The target is a VOC family protein from Actinomycetes. Its site consists of two helical stretches, nearby loops and a little of a strand, and the binder is a nanobody, numbered sequentially along its chain.

Target sequence: MIGRVDEVVVDCQSPAALAEFWSSVLGGEPVHRSDAWSFIDPPGWTRLAFQRVPENKQGKNRLHIDVHVEDVPAASDAAEALGAVRIGKIHIDSVGTFQVLQDPEGNEWCVVRAATGG

Starting nanobody: EVQLVESGGGVVQPGGSLRLSCAASGFTIEYYQMSWVRQAPGKGPEWVSRIYVAYDIIYYADSVKGRFTISRDNSKNTLYLQMNSLRPEDTALYYCARWKGGKPIIPSSSQGTLVTVSS

The two are predicted to dock like this:
Amino acid sequence: MIGRVDEVVVDCQSPAALAEFWSSVLGGEPVHRSDAWSFIDPPGWTRLAFQRVPENKQGKNRLHIDVHVEDVPAASDAAEALGAVRIGKIHIDSVGTFQVLQDPEGNEWCVVRAATGG
Amino acid sequence: EVQLVESGGGVVQPGGSLRLSCAASGFTIEYYQMSWVRQAPGKGPEWVSRIYVAYDIIYYADSVKGRFTISRDNSKNTLYLQMNSLRPEDTALYYCARWKGGKPIIPSSSQGTLVTVSS
Repeated sequence: MIGRVDEVVVDCQSPAALAEFWSSVLGGEPVHRSDAWSFIDPPGWTRLAFQRVPENKQGKNRLHIDVHVEDVPAASDAAEALGAVRIGKIHIDSVGTFQVLQDPEGNEWCVVRAATGG
Repeated sequence: EVQLVESGGGVVQPGGSLRLSCAASGFTIEYYQMSWVRQAPGKGPEWVSRIYVAYDIIYYADSVKGRFTISRDNSKNTLYLQMNSLRPEDTALYYCARWKGGKPIIPSSSQGTLVTVSS
């Protein structure tokens, strides 16, 4: 074991704007330290920081955040009102329910709810 | 302290035009979604337009689509609403709002700007 997670850093084009979006999803008051660096401290999780980089996103995420919700359709509607984009239909199977979304910079994430009992 | 100061309202005939301004202070508009909201006499607030400023993503209520244009000047920290082809039903007190925590917030100090469309 080398260490522990200190924070998760998201490379992005607009740190303050993306921090405000994820604050609306996860909670935590945004801190805008500069035009190149913002962060939130979501309740019960590690710091999520946003770092400006010059390159645009290319391809699908290699890291994907699943957000637990009580009602996947309602959470999907709320996320869309915040500026998220739905990708495909809501999926329901024996493991649970989820909707794939993109944040305002095209990063894939999901709202999820496990099946009852699991 | 967050402040939003609306201006540019007035009395205009049907079919006329007005341009509203919203000067923001105490925060950077580019970090937020911003909205225009209106309240007609005896009615509740009505959403008019919204802009996700950093991404230039814009939404309009159906009642104003094609007639109103939301815009901004980040260097002046100012939001605008160009209102064309005005109708009597556009008569209202117009406010701008900043979105925080997934909802639009109008500061308690905001006075709005009155638009009256009458023949």

The site offers acidic side chains (Glu20, Glu29, Glu105) beside nonpolar ones (Ala16, Ala17, Phe21, Leu82, Pro104). All structures and outcomes here are computed predictions, plausible but not verified by measurement. Each round starts from the best design so far and is compared with it.

Round 1 changes Tyr32 to His and Tyr55 to Leu. Tyr32 hydrogen-bonds to target Glu20, while Tyr55 lies against target Ser14, Ala17 and Pro104 and hydrogen-bonds to Glu105. Where these edits are made, predicted affinity slips. The model cannot place the variant reliably. Losing either tyrosine's hydrogen bond could be responsible.

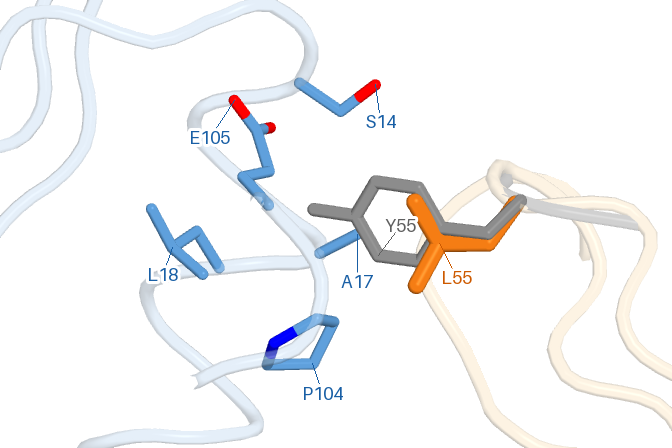
Tyr55 to Leu, overlaid on the earlier pose, with the old side chain gray, the new one orange and target Ser14, Ala17, Pro104 and Glu105 blue. Only one of the repeated predictions is pictured each time, with dashes for its possible hydrogen bonds; some don't hold up in repeat predictions, and the text doesn't count them.

Round 2 changes Gln33 to Asn and Ile58 to Thr. Gln33 hydrogen-bonds to the backbone of target Leu82, and Ile58 has no lasting contact. For this binder, the pair is predicted to hinder binding. No dependable pose emerges. Asparagine may be too short for that bond and too polar to pack instead, though neither edit is isolated.

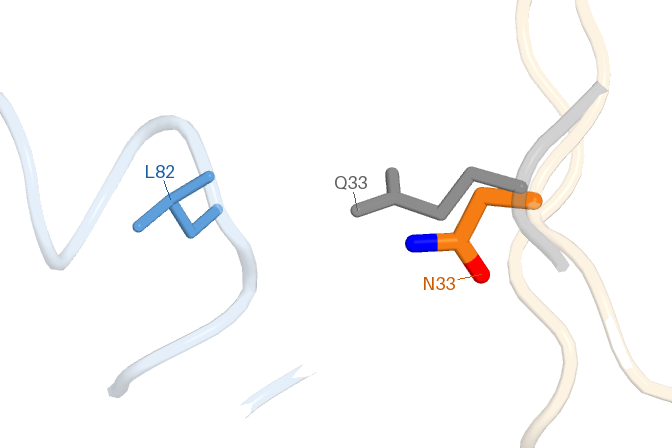
Gln33 to Asn, overlaid on the earlier pose, beside target Leu82.

Round 3 changes Tyr31 to Trp and Lys100 to Asn. Tyr31 rests on target Ala16 and His32, and Lys100 forms salt bridges with target Glu20 and Glu29. Per the model, the edits probably impair recognition of the target. Placement becomes uncertain, perhaps through the lost charge, the bulkier ring or both.

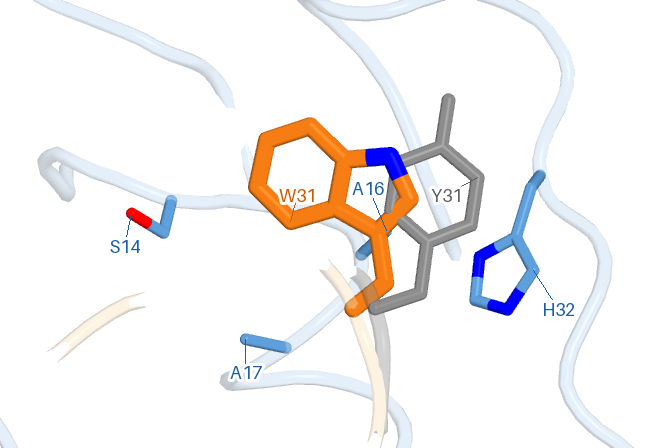
Tyr31 to Trp, overlaid on the earlier pose, near target Ala16 and His32.

Round 4 changes Tyr31 to Thr and Tyr32 to Leu, replacing the rings that meet target Ala16, His32 and Glu20. With these edits, modelled affinity falls. The new contacts are unresolved, but threonine offers less packing surface and a leucine side chain cannot hydrogen-bond, so either may contribute.

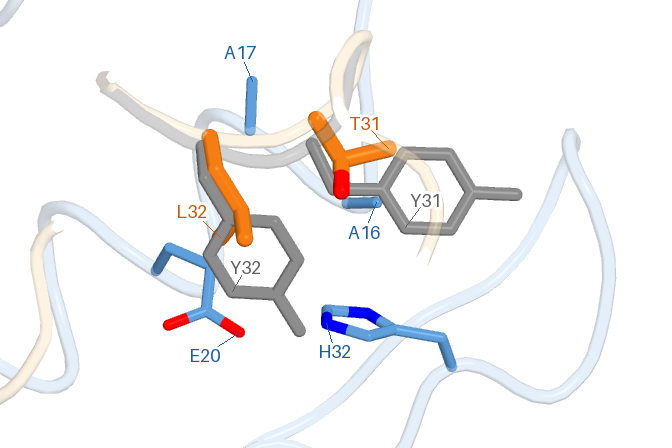
Tyr31 to Thr and Tyr32 to Leu, overlaid on the earlier pose, near target Ala16, Glu20 and His32.

Round 5 changes Tyr31 to Phe, beside target Ala16 and His32, and Lys100 to Tyr, where lysine pairs with target Glu20 and Glu29. The combination is expected to hinder binding. The variant has no settled position. Since phenylalanine keeps the ring, the missing charge is a plausible but unproven cause.

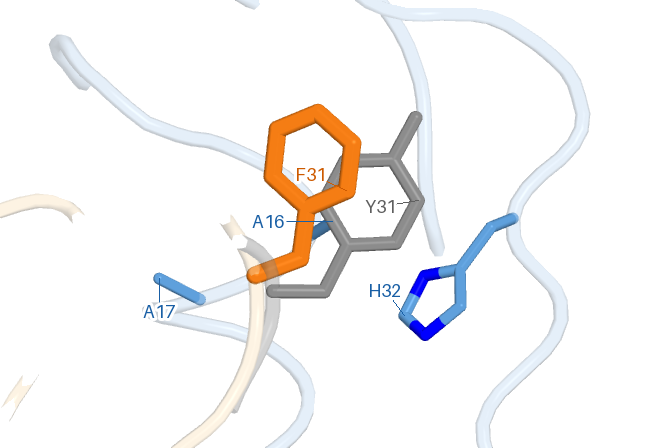
Tyr31 to Phe, overlaid on the earlier pose, near target Ala16, Ala17 and His32.

Round 6 changes Tyr32 to Phe and Tyr55 to Trp. These tyrosines hydrogen-bond to target Glu20 and Glu105, respectively. The model suggests that recognition probably suffers. It gives no trustworthy contacts, but both replacements are aromatic, which hints that a ring alone is insufficient at one or both positions.

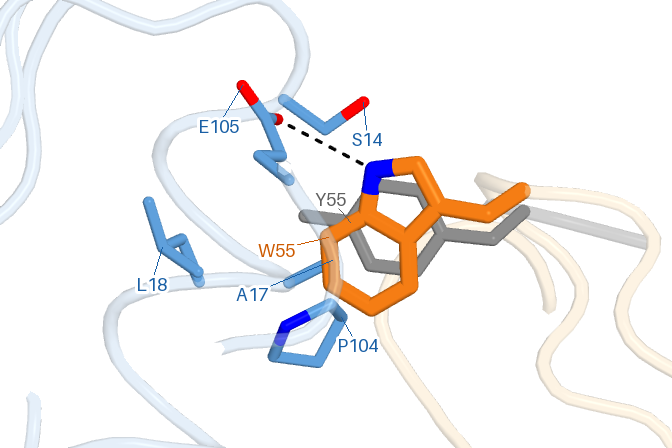
Tyr55 to Trp near target Ser14, Ala17, Pro104 and Glu105.

Round 7 changes Ile57 to Lys and Ile58 to Thr. Neither isoleucine touches the target consistently. Where these edits are made, predicted affinity climbs, and both are carried forward. The new residues make no persistent contact either, so the contacts leave the gain unexplained.

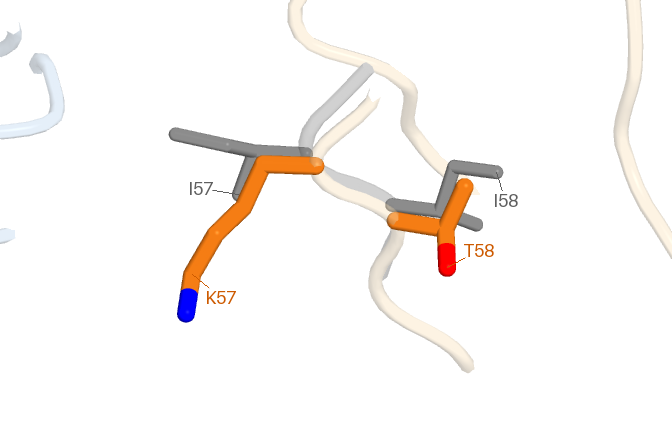
Ile57 to Lys and Ile58 to Thr, with no target residue close enough to draw.

Round 8 changes Gly101, which grazes target Ser24, to His. For this binder, the edit is predicted to be about binding-neutral, and it is not kept. Histidine brushes target Ser24 and Glu29, probably too lightly to matter.

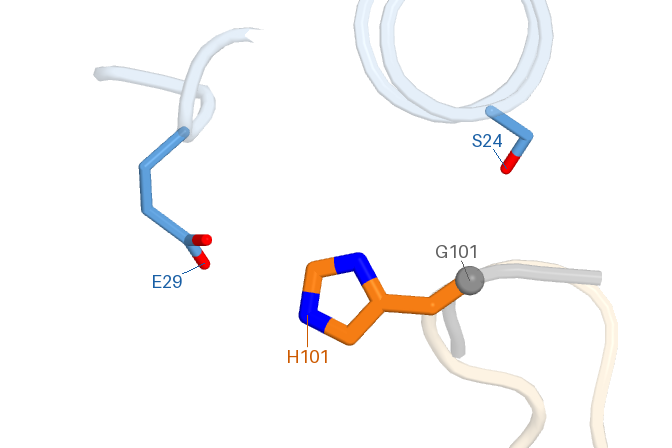
Gly101 to His near target Ser24 and Glu29.

Round 9 changes Asp56, which has no stable target contact, to Gly. Per the model, this probably leaves recognition intact. Glycine also makes no regular contact, suggesting that the side chain contributes little here. The best design so far keeps Asp56.

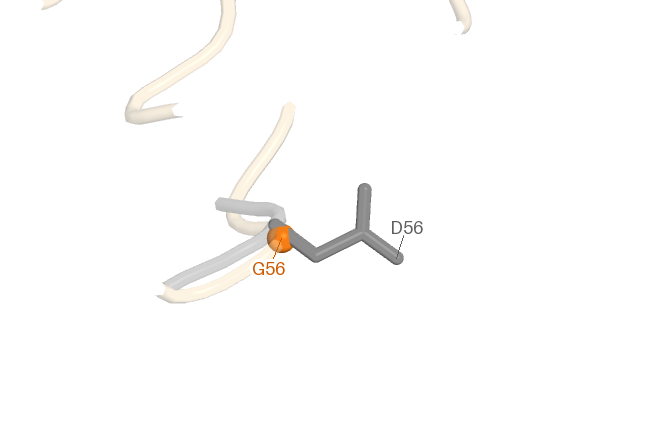
Asp56 to Gly, with no target residue within drawing range.

Round 10 changes Tyr55 to Phe. The tyrosine covers target Ser14, Ala17 and Pro104 and hydrogen-bonds to Glu105. With this edit, predicted affinity drops sharply. The binder can no longer be placed with confidence. Only the hydroxyl is removed, so its bond to target Glu105 is probably an anchor.

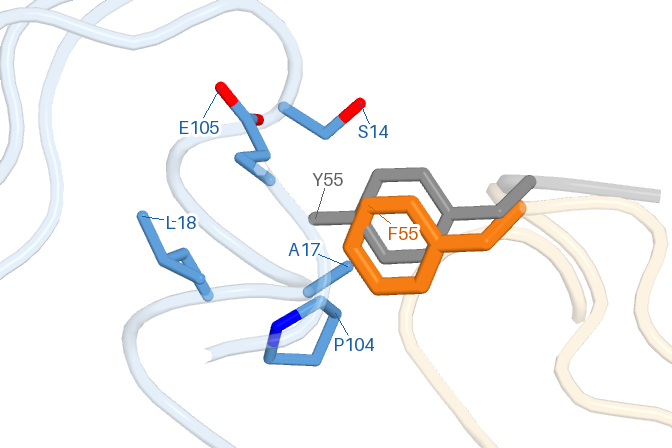
Tyr55 to Phe near target Ser14, Ala17, Pro104 and Glu105.

Round 11 changes Tyr52, which sits against target Gly83 and Pro104, to Leu. This is predicted to hinder binding severely. The pose is unresolved, but a smaller, branched side chain may fail to cover the surface that a flat ring spans.

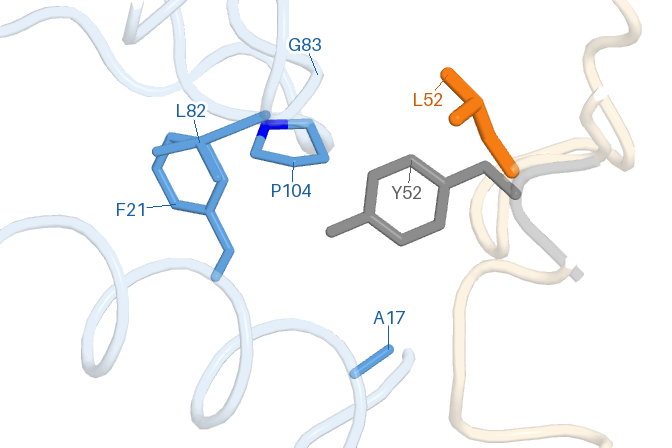
Tyr52 to Leu, overlaid on the earlier pose, near target Phe21, Gly83 and Pro104.

Round 12 changes Tyr55 to His and Gly102 to Arg. Tyr55 bonds to target Glu105, and Gly102 skims target Ser24 and Leu82. According to the model, recognition is probably greatly impaired. No reliable arrangement appears. Histidine may not reach the glutamate and arginine may crowd the interface, but their effects cannot be separated.

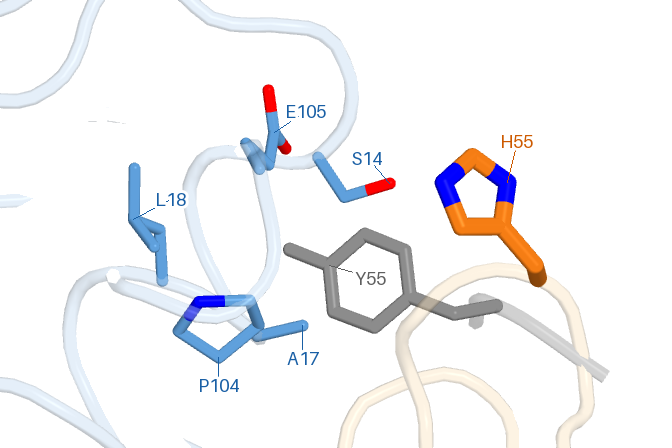
Tyr55 to His, overlaid on the earlier pose, near target Ala17, Pro104 and Glu105.

Round 13 changes Glu30 to Ser and Gln33 to Leu. Glu30 lightly touches target Ala17, and Gln33 bonds to the backbone of target Leu82. Where both edits are made, computed affinity rises, and they join the best design so far.

Ser30 keeps the faint contact, while Leu33 trades the hydrogen bond for packing against target Leu82. Binder Trp99 now meets that leucine too, and the backbone of binder Gly102 hydrogen-bonds to target Ser24. A small hydrophobic cluster may explain the gain, although removing a negative charge near an acidic site could also help.

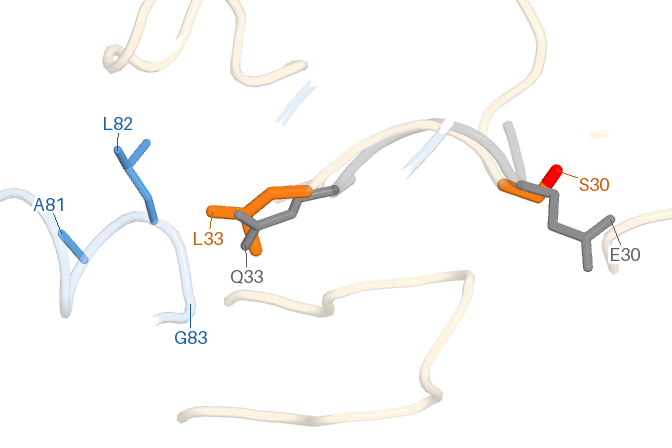
Gln33 to Leu and Glu30 to Ser, with target Ala81, Leu82 and Gly83.

Round 14 changes Ser30, in slight contact with target Ala17, to Tyr. For this binder, the edit is expected to hinder binding. The ring only grazes target Ser14, while binder Tyr31 leaves target His32 and gains a hydrogen bond to target Asp35. The added bulk may shift its neighbour into a less useful position.

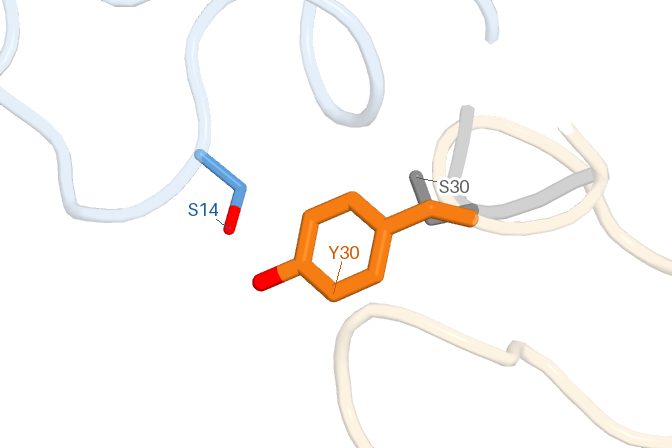
Ser30 to Tyr near target Ser14.

Round 15 changes Gly102, whose backbone bonds to target Ser24, to Ser. Per the model, this probably impairs recognition. The bond gives way to glancing contacts with target Ser24 and Leu82. Glycine may permit a close approach or backbone shape that even a small side chain disfavors.

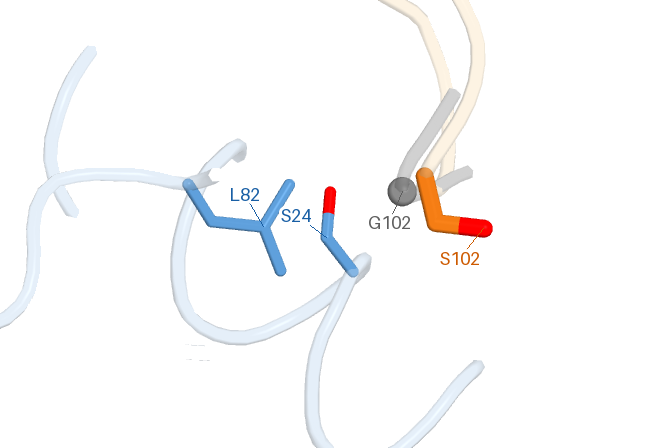
Gly102 to Ser near target Ser24 and Leu82.

Round 16 changes Tyr55 to His and Gly102 to Leu, replacing the hydrogen-bond partners of target Glu105 and Ser24. With these edits, predicted affinity falls steeply. The binder's position is uncertain. Both edits may contribute, given the earlier single edits at these positions.

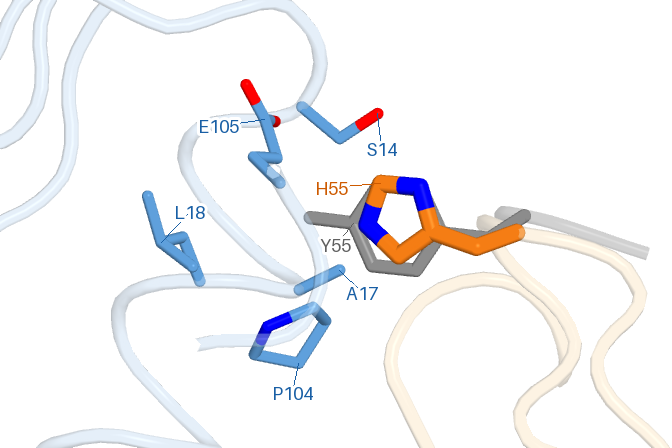
Tyr55 to His near target Ser14, Ala17, Pro104 and Glu105.

Round 17 changes Lys100, salt-bridged to target Glu20 and Glu29, to Ser. This is predicted to hinder binding greatly. Serine makes no lasting contact, and binder Tyr31 loses its packing against target His32. A long, positive side chain appears important here, consistent with rounds 3 and 5.

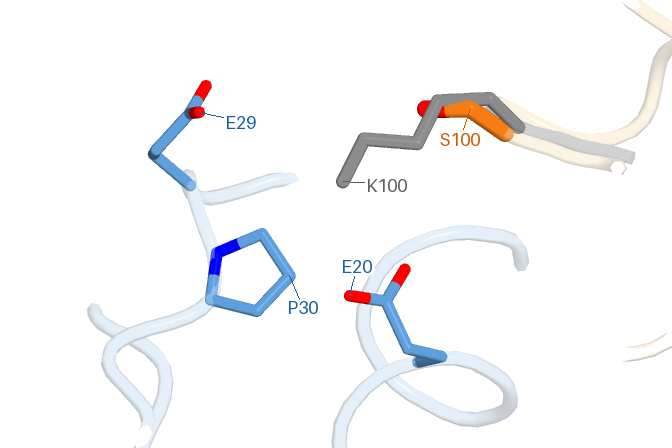
Lys100 to Ser near target Glu20, Glu29 and Pro30.

Round 18 changes Tyr52, which sits against target Gly83 and Pro104, to Trp. Per the model, this probably enhances recognition greatly, and the edit is kept. Tryptophan lies against target Ala17, Glu20, Phe21 and Pro104 and hydrogen-bonds to the backbone of Leu82. Binder Arg50 and Tyr59 also gain packing against target Ala81 and Gly83, respectively. The larger ring system likely fills the space between the helices better than tyrosine or leucine, while its NH offers a donor to the target backbone.

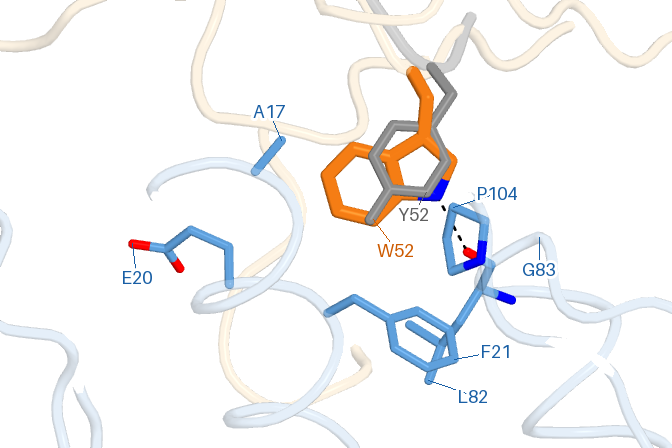
Tyr52 to Trp among target Ala17, Glu20, Phe21, Leu82, Gly83 and Pro104.

The best design overall comes from round 18 and carries Glu30 to Ser, Gln33 to Leu, Tyr52 to Trp, Ile57 to Lys and Ile58 to Thr. It is predicted to bind far better than the start, with a confidently modelled interface.

Final nanobody: EVQLVESGGGVVQPGGSLRLSCAASGFTISYYLMSWVRQAPGKGPEWVSRIWVAYDKTYYADSVKGRFTISRDNSKNTLYLQMNSLRPEDTALYYCARWKGGKPIIPSSSQGTLVTVSS

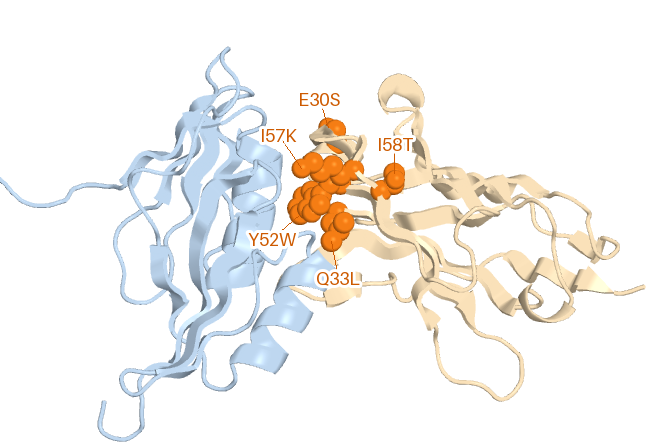
The final complex, with the target pale blue, the binder pale orange and side chains that differ from the start as orange spheres.

For this target, the predictions favor a binder built around Trp52 for broad packing, Tyr55 for a hydroxyl directed at target Glu105, and Lys100 for a positive charge at target Glu20 and Glu29. They also favor Gly102, whose backbone reaches target Ser24. Support for binder Leu33 beside target Leu82, a small residue at binder position 30, and binder Tyr31 and Tyr32 rests mostly on paired edits. Binder Lys57 and Thr58 are likewise favored only as a pair, with Lys57 bonding to the backbone of target Pro104 in the final complex. On the binder, the predictions argue against replacing Tyr55, removing the charge at 100, placing leucine at 52, adding a side chain at 102 or putting a bulky ring at 30.